A minibinder against the WbuC family cupin fold metalloprotein of Stagnimonas aquatica

Target sequence: MAGAGKGLHAGEGRAGRGRRSQTQPQPPGPALTRRLGPAELAALRAAAEASPRRRAHLELHAGGADDALQRFLVGMLPGSYVRAHRHVQAHKLELTACLAGAFELLLFDDRGALLERQGLAVDGNGLCLVQIPPNTWHSLIVREGFAVLLEVKLGPYEAASDKDFAPWAPVEGSAEADHCLRWLHGAVAGQRYLA

Starting binder: MKRLTEEEEAKLEALLERLEKDKSNIKEVEPEAIEVLSKSDNPVLRAFAEIMRSNGDEYDGYIMDADDLILLIRAILRLFRRR

Structure prediction before any mutation:
């Protein structure tokens, strides 16, 4: 909580600035908002389908790695393996929202035992958004179809410090990853991955 | 569904060939592919440009390499070629 979001206010004091002195209408300019719709979802699905990772992302922030508020859409298919990980920096907030399809968030204890599965879906019967605190071991799966999530995290992005991967979980792209993915789909609470 | 124009298709095929010949060409091929797609009249092709740009930046320990870009350009050609 402390210190988060303090930079959002500085230097952007243009809110409320009126430009109504001209009576002659101007031609419509470019859109004032960034809008994401069917075209972006179609391209994201096709990119995920083409990818060996079976997922693809779209950055929503303009400042790259230095942006204070990292924002992504992630399109994901069932064959995608997200290596179990945690975020270790104590101030890092992560919000994850399901915008299409359905995900399962998997939570693990420090020994790698599955604690819980949390369904994330757009429908009115389940969770659609979670806040994942730091030091929480987790992974995500898609059981069927194509799903899209919105991910929001505090920046800046620093690859070396972004994630702490679970030592028991195989590296993405390795021969063992398929076996682990099948385990992630089928595991019940209390089970640990056995390679 | 709008298809690639003849010019767009030829440019993408040439870029793909350059990348397949020498993967170090990704430094030039990627921005050129983004340019071609970003100027398309087809909004899905413009969205591919944005996704290509996004996956060319490191995120989550991942950055699109030449093999990934080859697969993506091949998918675009397969889905949107003129015939």
């Amino acid at each position: 909580m402390a210190g988060a979001g303090k930079g959002l206010h500085a230097g952007e004091g243009r809110a409320g600035r009126g430009r109504r002195s001209q009576t002659q209408p101007q031609p419509p300019g470019p859109a004032l908002t960034r809008r994401l719709g069917p075209a972006e979802l179609a391209a994201l699905r096709a990119a995920a389908e083409a990818s060996p990772r079976r997922r693809a992302h779209l950055e929503l922030h303009a400042g790259g790695a230095d942006d204070a508020l990292q924002r992504f859409l992630v399109g994901m298919l069932p064959g995608s393996y997200v290596r179990a990980h945690r975020h270790v920096q104590a101030h890092k907030l992560e919000l994850t929202a399901c915008l299409a399809g359905a995900f399962e968030l998997l939570l693990f204890d420090d020994r790698g035992a599955l604690l819980e599965r949390q369904g994330l879906a757009v429908d009115g019967n389940g969770l659609c958004l979670v806040q994942i605190p730091p030091n929480t071991w987790h992974s995500l799966i898609v059981r069927e179809g194509f799903a899209v999530l919105l991910e929001v995290k505090l920046g800046p992005y620093e690859a070396a410090s972004d994630k702490d991967f679970a030592p028991w979980a195989p590296v993405e792209g390795s021969a063992e990853a398929d076996h682990c993915l099948r385990w992630l789909h089928g595991a019940v609470a209390g089970q640990r991955y056995l390679a | 569904m709008k298809r690639l124009t003849e010019e767009e298709e030829a440019k993408l095929e040439a870029l793909l060939e350059r990348l397949e010949k020498d993967k170090s060409n990704i430094k030039e091929v990627e921005p050129e592919a983004i340019e071609v797609l970003s100027k398309s009249d087809n909004p899905v092709l413009r969205a591919f440009a944005e996704i290509m740009r996004s996956n060319g930046d490191e995120y989550d320990g991942y950055i699109m390499d030449a093999d990934d870009l080859i697969l993506l350009i091949r998918a675009i050609l397969r889905l949107f070629r003129r015939r």

Every structure and outcome here was computed, and none was measured at the bench.

The first mutant was D60P/D68K. Binder D60 made a backbone hydrogen bond to target Y157 and a salt bridge to K163, while D68, in helix 4, only grazed target P52. The pair was predicted to be strongly deleterious and could not be docked reliably. Proline has neither a backbone NH nor a charge, making it the likelier culprit, though D68K may have contributed.

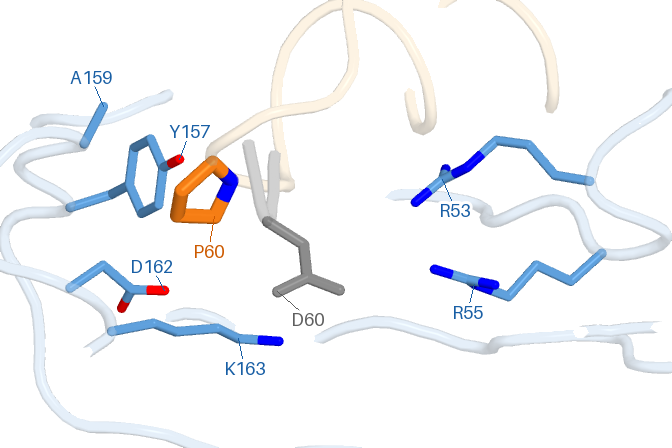
D60P overlaid on the earlier pose near target Y157, D162 and K163, with the old side chain gray, the new one orange and target residues blue. Only one of the repeated predictions is pictured each time, with dashes for its possible hydrogen bonds; only those that persist from model to model count as bonds in the text.

E50->F replaced a glutamate in binder helix 3 that formed a salt bridge with target R34. It was expected to reduce affinity sharply. No dependable binding mode emerged, suggesting that an aromatic ring was a poor substitute for a carboxylate beside this arginine.

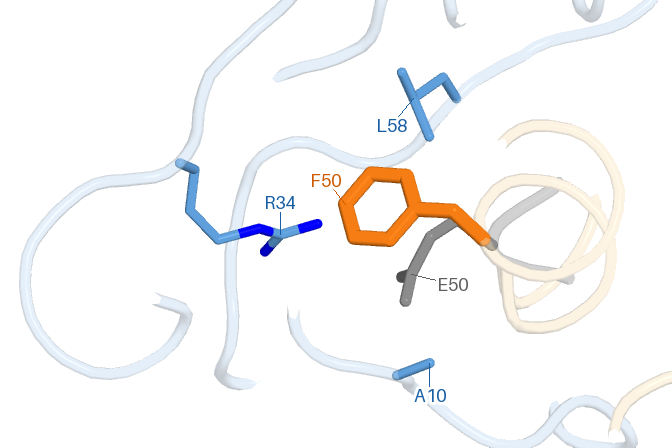
E50F with target R34 and L58.

In A47V/Y59F, the binder's helix 3 alanine had rested against target E40, and its loop tyrosine had packed against target H57 and F72 while hydrogen bonding to E151. The mutant was predicted to bind far worse, and its placement was uncertain. Crowding by the branched valine or loss of the tyrosine hydroxyl could each have been responsible.

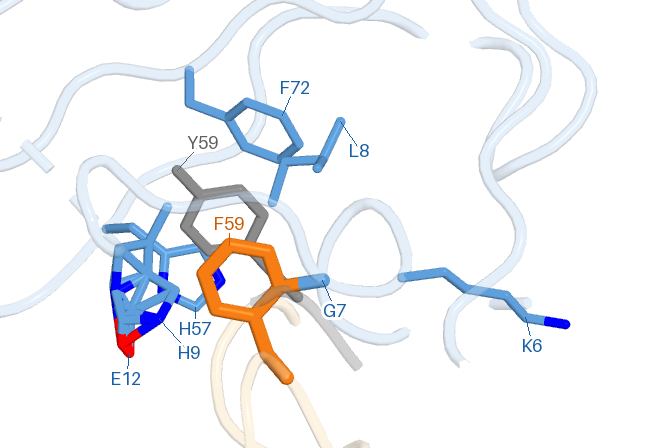
Y59F with target residues including H57 and F72.

V44M/R74K changed binder V44, which lay against A39 and A43 on a target helix, and R74, which had no persistent partner. Together they were predicted to weaken binding greatly. The mutant had no well-defined pose, and the original contacts did not explain why.

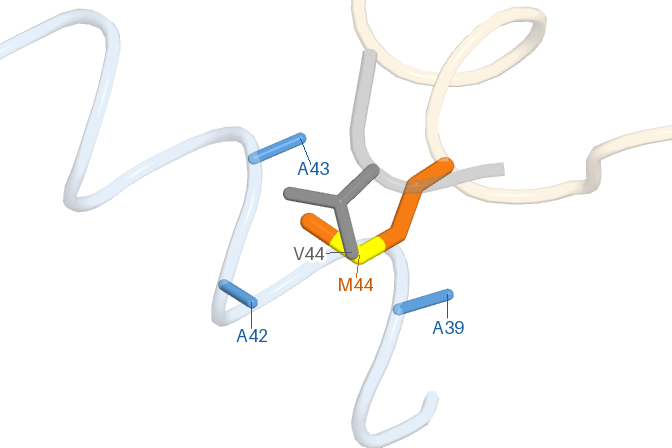
V44M with target A39, A42 and A43.

D57->H altered a binder loop aspartate that sat near the like charge of target E59. This was predicted to be beneficial, and the mutant became the running best. The histidine packed against E59 and hydrogen bonded to it, and in the shifted pose binder Y59 also reached target V74. Trading repulsion for a hydrogen bond probably accounted for the gain.

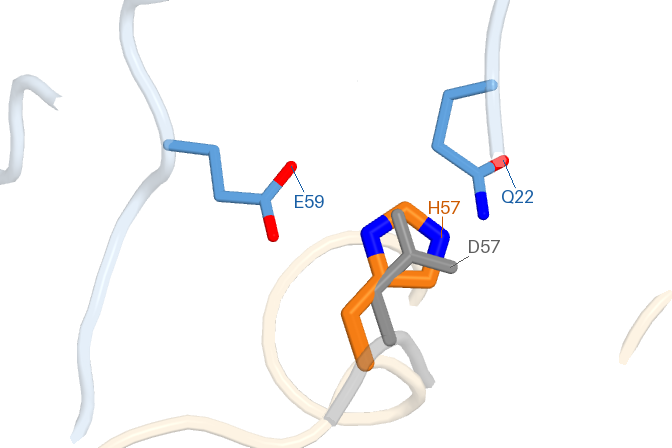
D57H with target Q22 and E59.

On that background came S54->H. Binder S54, in helix 3, lay along the target strand from H57 to E59, bonding through its backbone to H57 and through its hydroxyl to the backbone of E59. The mutant was predicted to bind much more weakly than the running best. It could not be placed with confidence, perhaps because an imidazole would not fit so close to the strand.

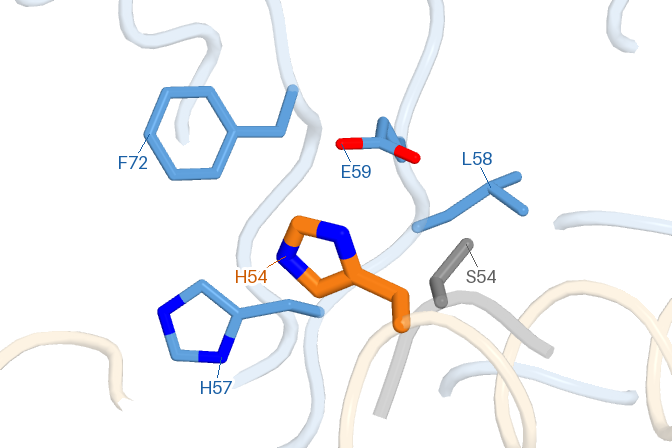
S54H with target H57, L58, E59 and F72.

S54->A replaced the same strand-facing binder serine with a smaller residue. This was predicted to be severely deleterious, again leaving the pose unresolved. Since alanine adds no bulk, the result pointed to the hydroxyl and its bond to the backbone of target E59.

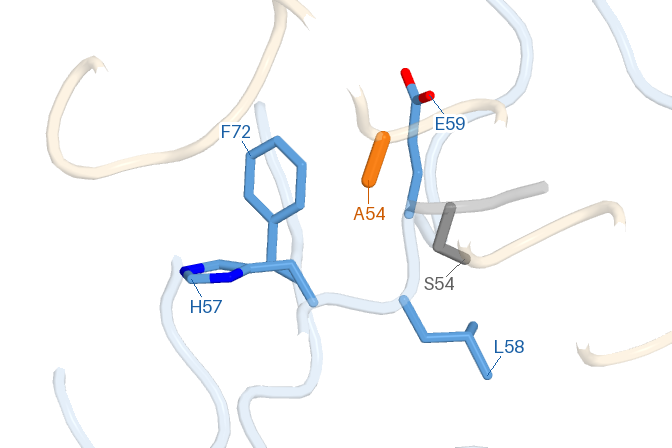
S54A with target H57, L58, E59 and F72.

P43Y/Y59M changed binder P43, which brushed target A39, and binder Y59, with its contacts to target H57, F72, V74 and E151. A large reduction in affinity was expected. The new tyrosine packed against A39, but as the pose moved, binder V44 lost target A43. Methionine kept H57 and F72 but gave up V74 and the E151 hydrogen bond, hinting that hydrophobic contact alone was insufficient there, although the two replacements were not separated.

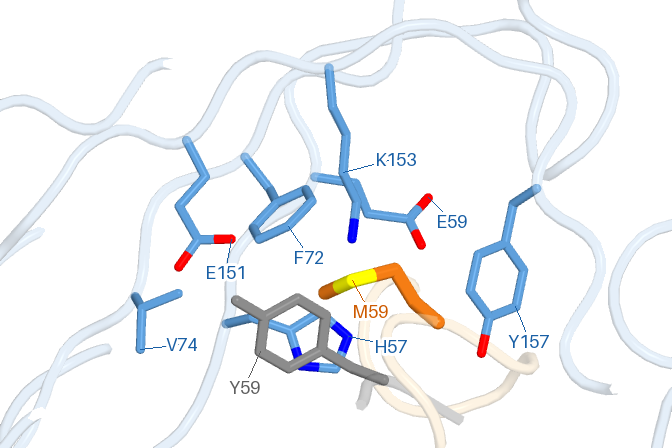
Y59M with target H57, F72, V74 and E151.

In N55H/Y62R, binder N55 had hydrogen bonded to both the backbone and side chain of target H57, and binder Y62 had leaned on target R53. The combination was predicted to bind much worse. The histidine found no lasting contact, the arginine put positive charge beside R53, and the displaced binder lost the bond from S54 to target H57. Both a loosened grip on the strand and charge repulsion were plausible causes.

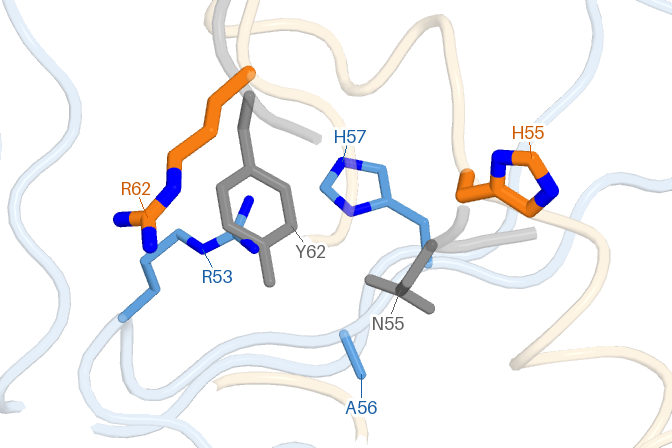
N55H and Y62R with target R53, A56 and H57.

S54G/L79N changed the binder serine on the target strand and a helix 4 leucine that just reached target A46. It was predicted to weaken binding markedly. Glycine kept only a glancing contact with target E59, the asparagine had no consistent partner, and binder N55 lost its hold on target H57. Although L79N may have played a part, this fitted the idea that the serine secured this stretch of the interface.

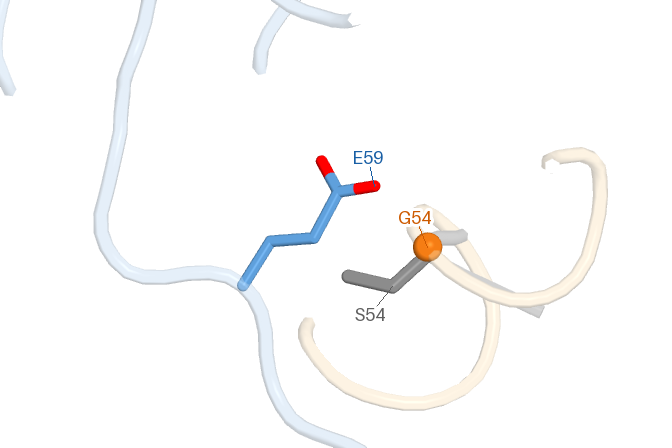
S54G beside target E59, with the old binder overlaid on the new pose.

H57K/Y62W replaced the binder histidine bonded to target E59 and the tyrosine against target R53. The mutant was predicted to bind far more weakly. Yet lysine formed a salt bridge with E59, and tryptophan still met R53. The cost may have come from the accompanying shift, which took binder E58 off target Y157 and binder Y59 off V74, but neither replacement could be singled out.

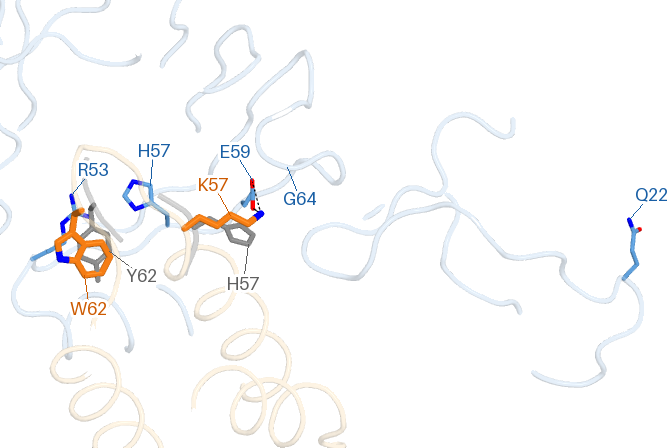
H57K and Y62W with target residues including R53 and E59.

V44L/E50D involved binder V44, against target A39 and A43, and binder E50, paired with target R34 and close to the like charge of E40. The pair was predicted to be highly deleterious, and no convincing complex formed. Aspartate keeps the charge but may have been too short to reach R34; the leucine's share was unknown.

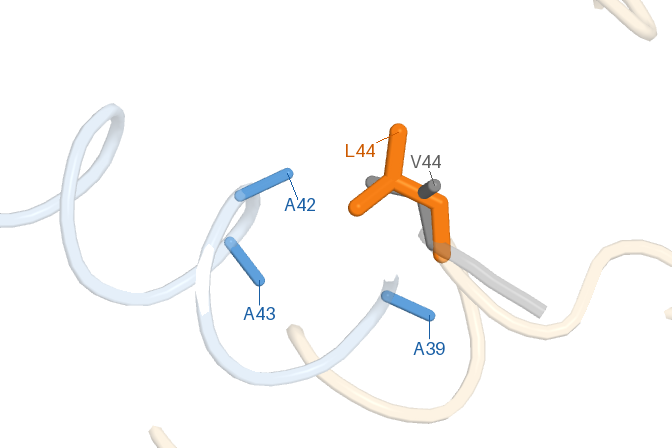
V44L with target A39, A42 and A43.

A47L/Y59N changed the binder alanine facing target E40 and the tyrosine spanning target H57, F72, V74 and E151. Affinity was expected to fall steeply. The binder found no reliable position, possibly because leucine crowded the target helix, or because asparagine, though polar, lacked the tyrosine's reach.

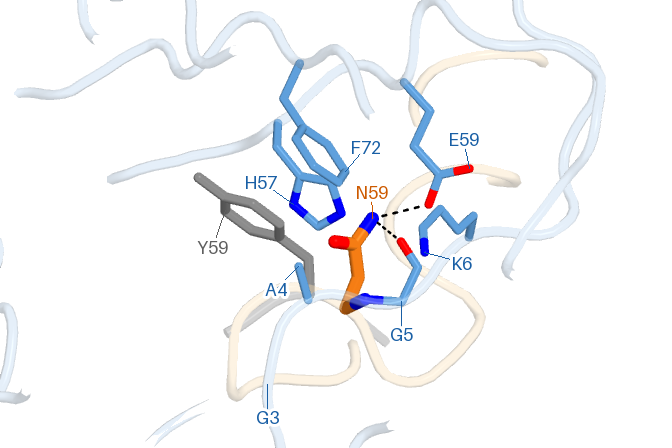
Y59N with target residues including H57, E59 and F72.

V44M/Y59R paired replacements of that same binder tyrosine and of the valine on target A39 and A43. This mutant was predicted to bind more tightly and became the running best. Methionine packed against target A42 and A43, while arginine kept H57 and F72, added Y157 and hydrogen bonded to Q70. Binder D60 lost both a repulsion with target E151 and a salt bridge to K153. Arginine may have suited the site by combining length with a flat, hydrogen-bonding tip, but it was never tested alone. Methionine at 44 was evidently tolerable here, so its earlier outcome probably depended on R74K or the background.

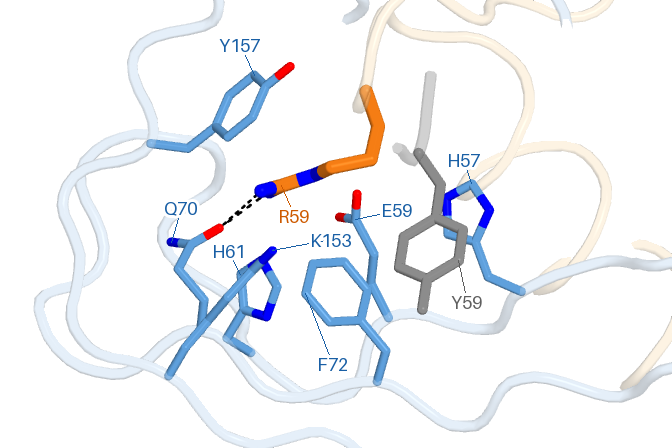
Y59R with target H57, Q70, F72 and Y157.

M44Q/I70V changed the new binder methionine, on target A42 and A43, and a helix 4 isoleucine with no regular target contact. The pair was predicted to strengthen binding and took over as the running best. Glutamine packed against target A39, while the valine stayed clear of the target. The contacts offered no clear explanation for the gain.

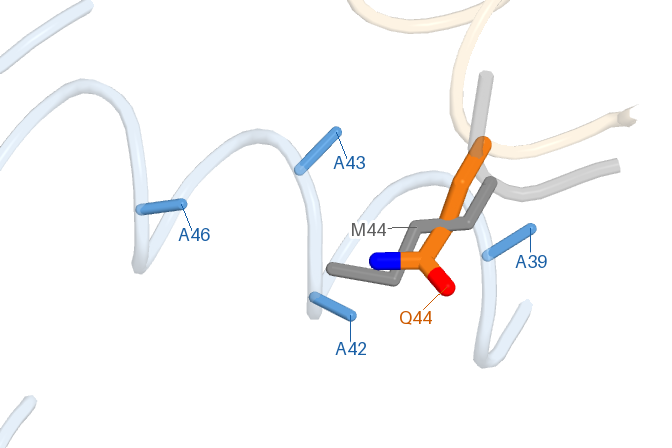
M44Q with target A39, A42, A43 and A46.

That mutant was the best overall. It carried V44->Q, D57->H, Y59->R and I70->V, had a confidently modelled interface, and was predicted to bind far better than the starting design.

Its sequence was: MKRLTEEEEAKLEALLERLEKDKSNIKEVEPEAIEVLSKSDNPQLRAFAEIMRSNGHERDGYIMDADDLVLLIRAILRLFRRR

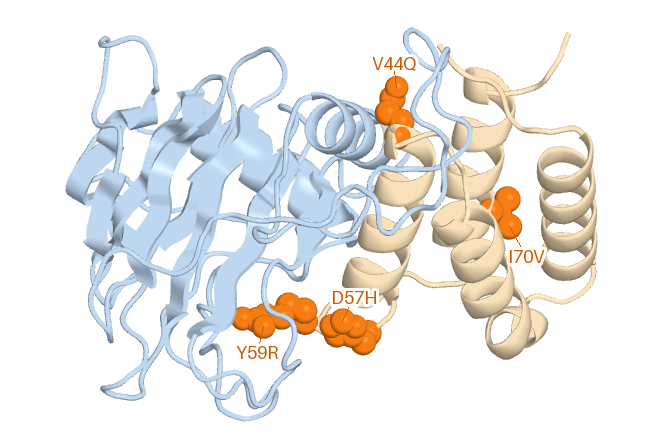
The final complex, with the target pale blue, the binder pale orange and side chains that differ from the start as orange spheres.

For this target, the predictions favored a binder helix held against the H57 to E59 strand by serine at 54 and, less certainly, asparagine at 55, with glutamate at 50 reaching target R34. Binder F48 and I51, never varied, supplied hydrophobic packing against the target helix around A43. In the binder loop, the preference was for histidine over aspartate at 57, facing target E59, and a long side chain with a hydrogen-bonding tip at 59, beside target F72. The best design also kept D60 against target Y157 and K163 and Y62 against R53, while binder position 44 accepted valine, methionine or glutamine, depending on context.

The clearest things to avoid were replacing binder S54, putting an aromatic ring at 50 and placing an acid beside target E59. Larger residues at binder position 47, proline at 60, arginine or tryptophan at 62, and short or purely nonpolar residues at 59 were also disfavored, but only in double mutants, so those cautions are tentative.